# Antibody mutations against a helix-turn-helix DNA binding domain protein

Target sequence: MNVYSPSVTTDATLSDIRERAEQITRDILALYQCVRDAKDNGYSYNELGNATGFPRGTLQNVLVGKTPRFSVSEDFFD

Starting antibody Fv, numbered sequentially along each chain: VH: QVQLVQSGAEVKKPGASVKVSCKAFGYTFTDYFMHWVRQAPGQGLEWVGWINPKNGNTRYAQKFQGRVTMTRDTSISTAYMELSRLRSDDTAVYYCARLDYSDNDFFASWGQGTMVTVSS VL: DIQMTQSPSSVSASVGDRVTIACQASQYIYNLVNWYQQRPGKAPQLLIYKASTLQSGVPSRFSGSGSGTDFTLTINSLQPEDFATYYCQQYDDYPFTFGGGTKLEIK

This is the structural model for those sequences.
């Protein structure tokens, strides 16, 4: 076990990391909601798949209201 | 019980237009997209497009773009499909269908079909 | 456009038989396939969506399988009311497209 472990609330480095993780999480949840709203407005699975780069299984999970783990792909920008 | 009731059969000449109606019963008309699908005699099914009754937005299959217009009147829960510049190969049964998701289910309810015959 | 190639175009079978109908997509469409039944002079009725999910009220003798490009509809222990035409349909992208149909006839 750790004898000493800095708290996220008391360590500036850990606090900055936490703040960044929280903002990314909020942005991912907002993206998922944007995708759901777009599907409700008639965009196809293929159109949303191309715009998001999501695997179709991930896309389908988002569309049924789940919050799947977000994965970063280096080839997203290709 | 969901029911879609379409207008009656039409006989048209080439170059004319036809407007088919589809009245919805048993659900909130504006909550679900209305699709139009046609079937030539003895042939398979062909998707024409959809209308979102809430806002009037449409999406058409490219082969019908410029000849088809889908509209709705929300006060009477009715969708319309108008096809212009008719040709003999537009002869088909035209169906309206509610083909939309709700609560992770796929809903499929079809009208009885409207025969449109285009002949000289 | 995504082409759906359905086979066979017709099949002759007896009550109690097992029948399998195939549908192949021209590109990867995951599990985004419906199956419809159409009796003569009637509108199509949904049997299966998402390739394998039975619509409410559809008898359990109907089943669907497949993903990607190859899909099947299976009818176990064929009943008299099952003699109809069957269509697959993809809904991955516009325009939505249907297979050419399979007419199931009584032997």
């Amino acid at each position: 076990m750790n004898v000493y472990s800095p708290s996220v609330t008391t360590d500036a480095t850990l606090s900055d990391i936490r703040e960044r993780a929280e903002q990314i999480t909020r942005d991912i949840l907002a993206l998922y909601q944007c995708v759901r709203d777009a599907k409700d407005n008639g965009y196809s699975y293929n159109e949303l798949g191309n715009a998001t780069g999501f695997p179709r299984g991930t896309l389908q999970n988002v569309l049924v209201g789940k919050t799947p783990r977000f994965s970063v792909s280096e080839d997203f920008f290709d | 019980q969901v029911q879609l009731v379409q207008s009656g059969a039409e006989v048209k000449k080439p170059g004319a237009s036809v407007k088919v109606s589809c009245k919805a019963f048993g659900y909130t008309f504006t909550d679900y997209f209305m699709h139009w699908v046609r079937q030539a005699p003895g042939q398979g099914l062909e998707w024409v497009g959809w209308i979102n009754p809430k806002n009037g937005n449409t999406r058409y299959a490219q082969k019908f773009q410029g000849r088809v217009t889908m509209t709705r009147d929300t006060s009477i829960s009715t969708a319309y499909m108008e096809l212009s510049r008719l040709r003999s190969d537009d002869t088909a049964v035209y169906y309206c269908a509610r083909l939309d998701y709700s609560d992770n289910d796929f809903f499929a309810s079809w009208g009885q079909g409207t025969m449109v015959t285009v002949s000289s | 456009d995504i082409q759906m190639t359905q086979s066979p175009s017709s099949v002759s079978a007896s009550v109690g038989d097992r029948v399998t109908i195939a549908c192949q997509a021209s590109q990867y469409i995951y599990n985004l396939v419906n199956w419809y039944q159409q009796r003569p002079g009637k509108a199509p009725q949904l049997l299966i969506y998402k390739a394998s999910t039975l619509q409410s009220g559809v008898p359990s003798r109907f089943s669907g399988s497949g993903s990607g490009t190859d899909f099947t509809l299976t009818i176990n222990s064929l009943q008299p009311e099952d003699f109809a035409t069957y269509y697959c349909q993809q809904y991955d992208d516009y325009p939505f497209t249907f297979g050419g149909g399979t007419k199931l006839e009584i032997k």

All structures and binding outcomes here are computed predictions, with no measurements behind them.

## Design 1

Problem: With the starting antibody as the baseline, what do light-chain Tyr30→Asn and Leu32→Phe do?

Solution: Predicted binding is about the same, so the baseline stays. Both positions keep their packing, on target Arg56 and Tyr45 respectively. Asn30 adds a hydrogen bond to target Gln60 and Phe32 also rests against it, without evident benefit.

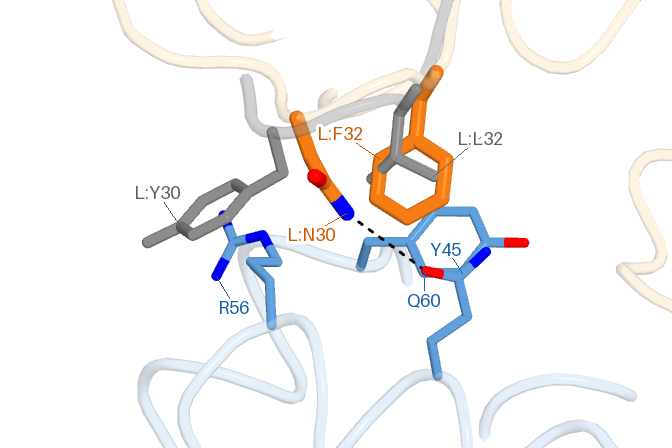
Light-chain Tyr30→Asn and Leu32→Phe near Tyr45, Arg56 and Gln60, with old side chains gray, new ones orange and target residues blue. Dashes in these pictures mark polar contacts in a single prediction; a bond that most other predictions lack is treated as absent in the text.

## Design 2

Problem: How do heavy-chain Asn104→Gly and Asp105→Ala fare?

Solution: They are predicted to improve binding and enter the baseline. Position 104 gives up packing on target Val64, Asp105 had no steady partner, and both replacements merely graze target Tyr45. These contacts do not explain the gain, though glycine may let the loop settle more easily.

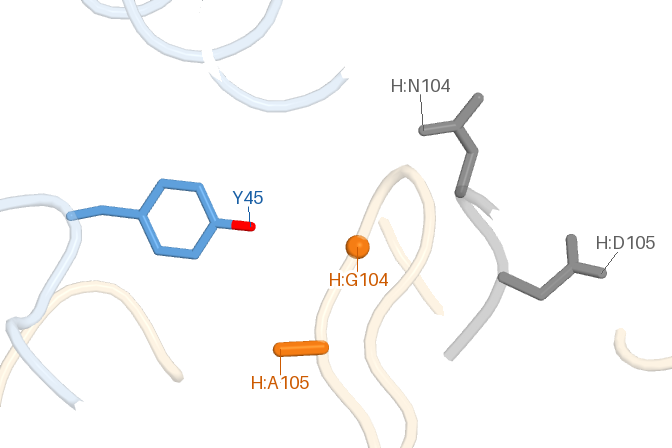
Heavy-chain Asn104→Gly and Asp105→Ala near target Tyr45, with the old binder overlaid on the new pose.

## Design 3

Problem: What follows from light-chain Asp92→Asn and Tyr94→His?

Solution: A large predicted loss leaves the baseline in place. Asp92 normally forms a salt bridge with target Arg56, while Tyr94 packs on target Gly42 and Ser44 and hydrogen-bonds to the Gly42 backbone. Removing the charge or shortening the aromatic side chain could undo these contacts, but the new pose is too uncertain to tell.

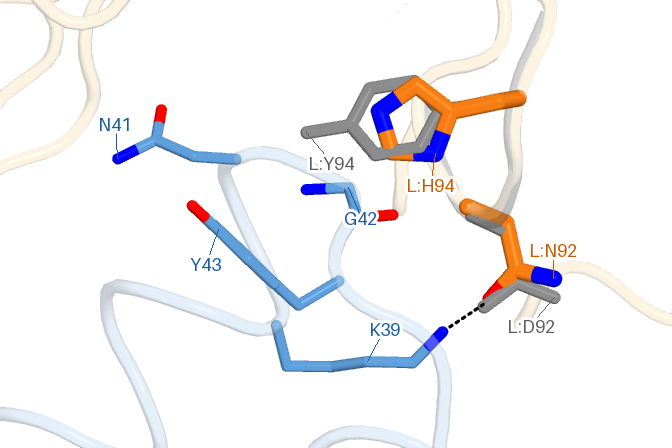
Light-chain Asp92→Asn and Tyr94→His with target Lys39, Asn41, Gly42 and Tyr43, the old binder overlaid on the new pose.

## Design 4

Problem: What does heavy-chain Arg59→Tyr do?

Solution: It is predicted to impair binding and is dropped. Neutral tyrosine cannot keep arginine's salt bridge to target Glu47. New hydrogen bonds, from heavy-chain Tyr101 to target Asp40 and from the heavy-chain Gly104 backbone to target Tyr45, apparently fail to compensate.

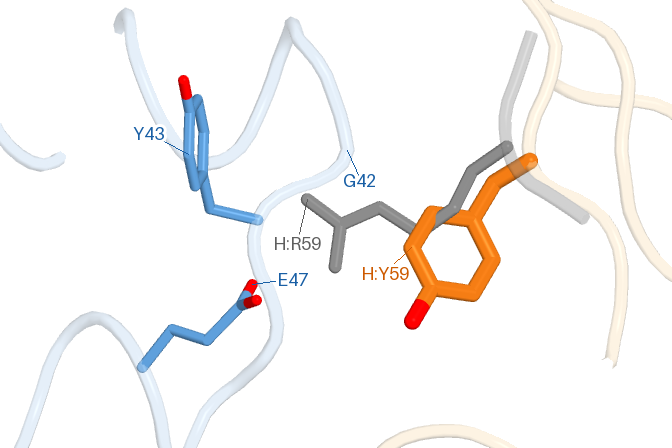
Heavy-chain Arg59→Tyr with target Gly42, Tyr43 and Glu47.

## Design 5

Problem: How do heavy-chain Tyr101→Gln and Asp103→Phe compare with the baseline?

Solution: This design is predicted to bind far more weakly and is set aside. Tyr101 lay against target Lys39 and Asp103 brushed target Val64, whereas neither replacement finds a steady partner. Those modest contacts hardly explain so large a change.

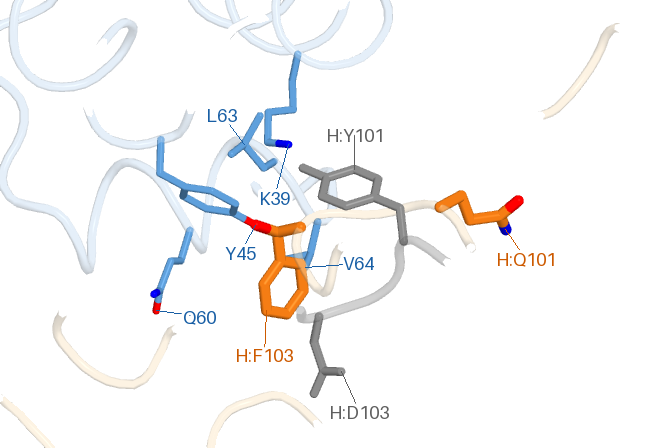
Heavy-chain Tyr101→Gln and Asp103→Phe with target Lys39, Tyr45, Gln60, Leu63 and Val64.

## Design 6

Problem: What happens with heavy-chain Phe33→His and light-chain Asp92→Ser?

Solution: The predicted loss is large, and neither mutation stays. Phe33 covered target Asp40, Asn41 and Gly42, which a smaller, more polar ring may do less well. Serine lacks the charge that paired Asp92 with target Arg56. No reliable pose emerges to support either explanation.

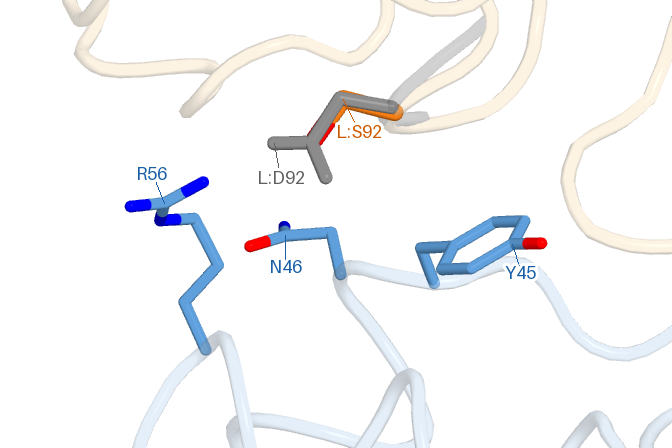
Light-chain Asp92→Ser with target Tyr45, Asn46 and Arg56.

## Design 7

Problem: What is the effect of heavy-chain Trp50→Arg with light-chain Tyr30→Trp?

Solution: They are predicted to impair binding sharply, so the baseline holds. Trp30 still packs on target Arg56. Arg50 trades packing on target Gly42 for a hydrogen bond to its backbone, and light-chain Tyr94 also stops packing there. Glycine's exposed backbone may favor flat aromatic neighbors, though either mutation could be responsible.

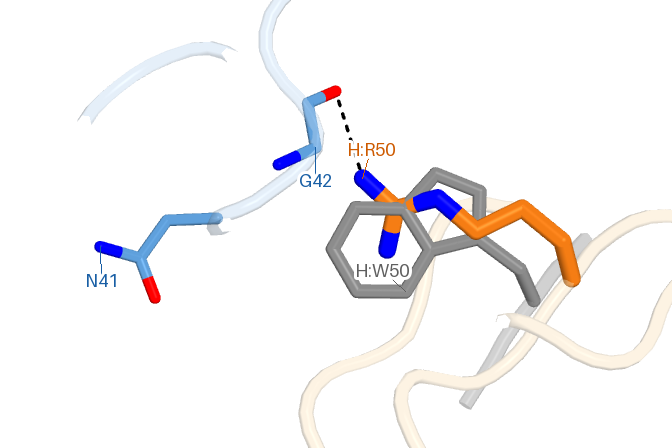
Heavy-chain Trp50→Arg with target Asn41 and Gly42.

## Design 8

Problem: How do heavy-chain Tyr101→Gly and light-chain Tyr30→Ser fare?

Solution: The design is predicted to bind more tightly and becomes the baseline. Gly101 loses the tyrosine's contact with target Lys39, while Ser30 still lies against target Arg56. Neither ring seems essential, but the contacts leave the gain unexplained.

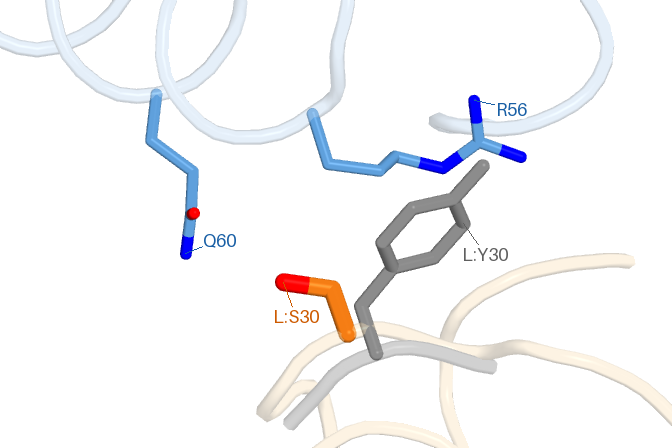
Light-chain Tyr30→Ser with target Arg56 and Gln60.

## Design 9

Problem: What comes of heavy-chain Trp50→Thr and light-chain Leu32→Ile?

Solution: They bring a large predicted loss and are discarded. Ile32 keeps contact with target Tyr45, but neither Thr50 nor light-chain Tyr94 packs on target Gly42. The pose shifts, giving heavy-chain Phe33 a backbone hydrogen bond with target Asn41 and bringing it and heavy-chain Asn52 against target Tyr43. As in Design 7, losing tryptophan's broad ring is a plausible cause.

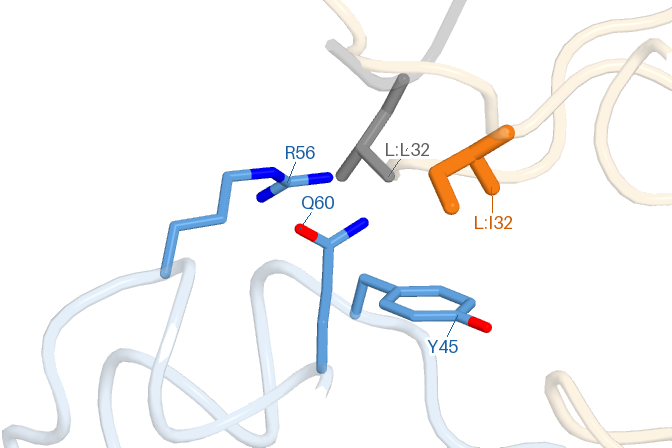
Light-chain Leu32→Ile with target Tyr45, Arg56 and Gln60.

## Design 10

Problem: What do heavy-chain Arg59→His and light-chain Asn31→Gln do?

Solution: Binding is predicted to be much weaker, and the baseline stands. The shorter, mostly neutral histidine loses the salt bridge to target Glu47, and Gln31 loses the hydrogen bond to target Gln60. Design 4 suggests that the missing bridge contributes.

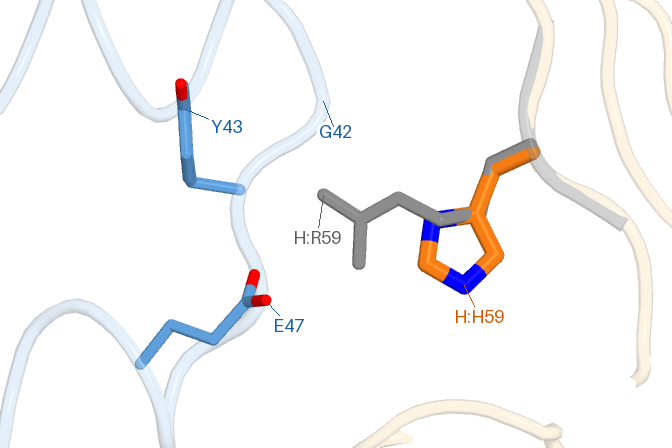
Heavy-chain Arg59→His with target Gly42, Tyr43 and Glu47.

## Design 11

Problem: What happens with heavy-chain Ala105→Asp?

Solution: A predicted gain makes this the new baseline. Alanine had no steady contact, whereas aspartate forms a salt bridge with target Lys39. The starting antibody's Asp105 lacked this bridge, so the glycines now at heavy-chain 101 and 104 may give it access.

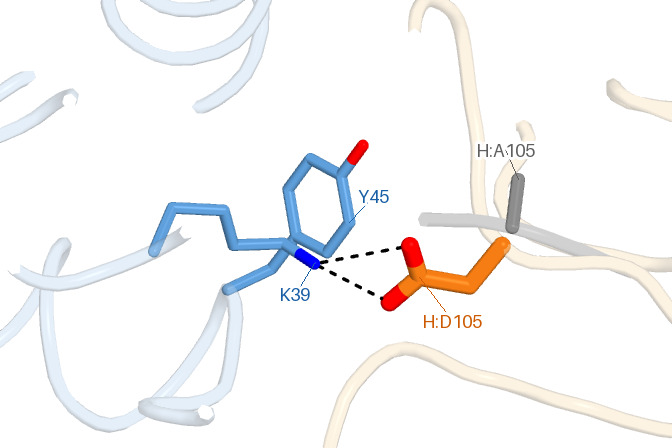
Heavy-chain Ala105→Asp with target Lys39 and Tyr45.

## Design 12

Problem: How does light-chain Asn31→Thr fare?

Solution: Predicted binding is essentially unchanged, and Asn31 stays. Its hydrogen bond to target Gln60 dwindles to a faint contact with threonine, suggesting that this bond contributes little.

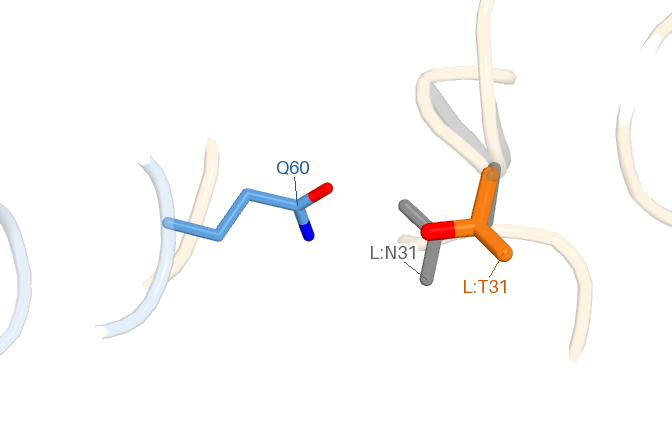
Light-chain Asn31→Thr with target Gln60.

## Design 13

Problem: What follows from heavy-chain Asp103→Asn and light-chain Asp93→Asn?

Solution: The design is predicted to bind about as well as the baseline, which is kept. Asn93 preserves the hydrogen bonds to target Ser44 and Asn46 while removing a negative charge near target Glu47. Asn103 has less contact with target Val64. These effects may be small or may cancel.

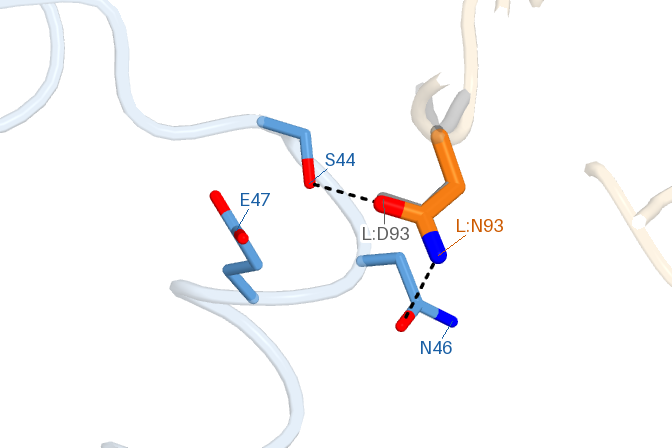
Light-chain Asp93→Asn with target Ser44, Asn46 and Glu47.

## Design 14

Problem: What is the effect of heavy-chain Arg59→Tyr with light-chain Asp93→Glu?

Solution: The pair is predicted to impair binding greatly and is dropped. Tyrosine removes the charge that paired with target Glu47. The longer glutamate might also fit poorly where Asp93 bonded to target Ser44 and Asn46, but the modelled pose is too doubtful to say.

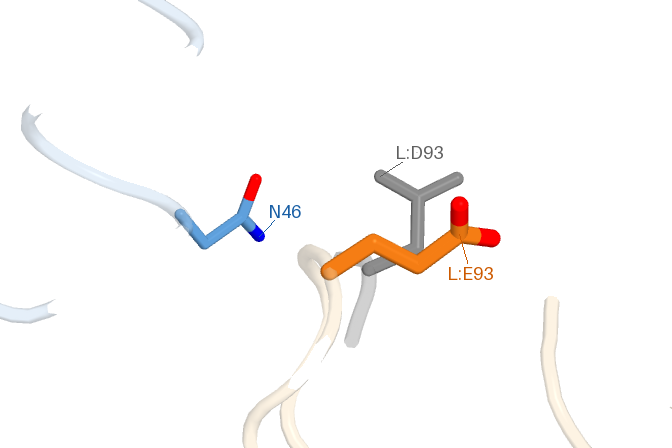
Light-chain Asp93→Glu near target Asn46, with the old binder overlaid on the new pose.

## Design 15

Problem: How do heavy-chain Asp103→Tyr and light-chain Ser30→Thr compare with the baseline?

Solution: This design is predicted to bind more weakly and is not kept. Tyr103 extends the packing from target Val64 to Lys39 and Leu63. Thr30 stays against target Arg56 but lacks the hydrogen bond that the baseline's Ser30 now makes to target Gln60. Either that loss or the bulk at 103 may be responsible.

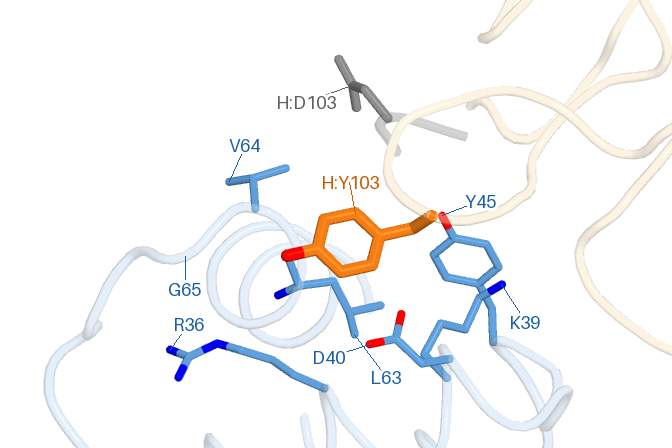
Heavy-chain Asp103→Tyr with target residues including Lys39, Leu63 and Val64, the old binder overlaid on the new pose.

## Design 16

Problem: What does light-chain Asp92→Pro do?

Solution: The result is a predicted loss, so Asp92 stays. Lacking both a charge and a backbone NH, proline loses the salt bridge to target Arg56 and the backbone hydrogen bond with target Tyr45, although its backbone bonds to target Ser44 and Asn46. Light-chain Asp93 also loses its hydrogen bond to Asn46. New contacts from light-chain Ser30 and Leu32 to Arg56 apparently cannot compensate.

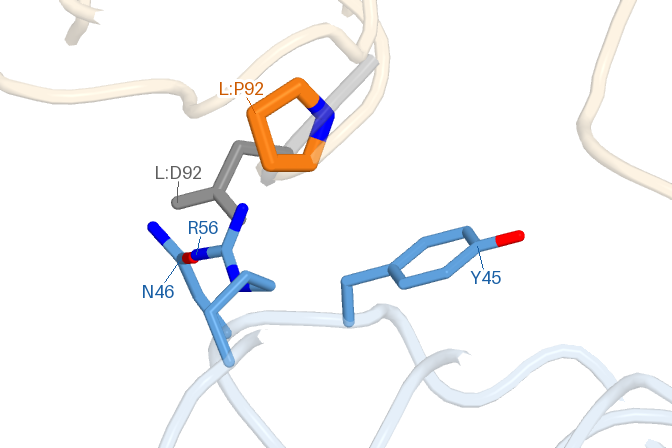
Light-chain Asp92→Pro with target Tyr45, Asn46 and Arg56.

## What the predictions favor

Design 11 is the best overall: VH: QVQLVQSGAEVKKPGASVKVSCKAFGYTFTDYFMHWVRQAPGQGLEWVGWINPKNGNTRYAQKFQGRVTMTRDTSISTAYMELSRLRSDDTAVYYCARLDGSDGDFFASWGQGTMVTVSS VL: DIQMTQSPSSVSASVGDRVTIACQASQYISNLVNWYQQRPGKAPQLLIYKASTLQSGVPSRFSGSGSGTDFTLTINSLQPEDFATYYCQQYDDYPFTFGGGTKLEIK

It carries heavy-chain Tyr101→Gly and Asn104→Gly and light-chain Tyr30→Ser, and is predicted to bind far more tightly than the start.

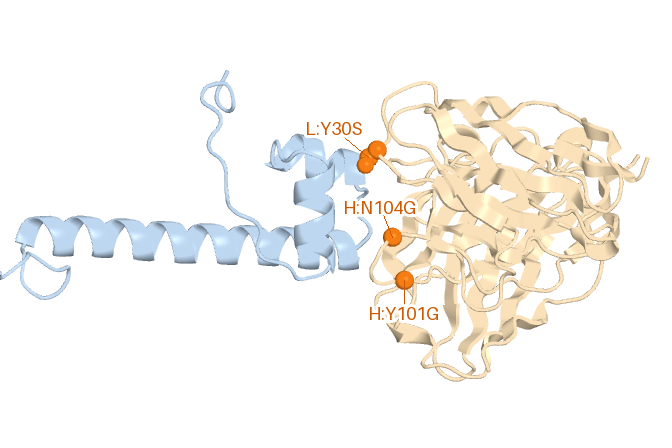
The final complex, with the target pale blue, the binder pale orange and side chains that differ from the start as orange spheres.

The predictions favor complementary charges: heavy-chain Arg59 against target Glu47, heavy-chain Asp105 against target Lys39, and light-chain Asp92 against target Arg56. Each has support from a single mutation. Paired mutations also suggest keeping aromatic rings around target Gly42, at heavy-chain Phe33 and Trp50 and light-chain Tyr94.

Small residues are favored at heavy-chain 101 and 104 and light-chain 30, although none is tested alone. Light-chain 31 tolerates threonine, and light-chain 93 appears to accept asparagine. The predictions argue against breaking the salt bridges, removing the rings around target Gly42 and, more tentatively, placing a bulky aromatic at heavy-chain 103.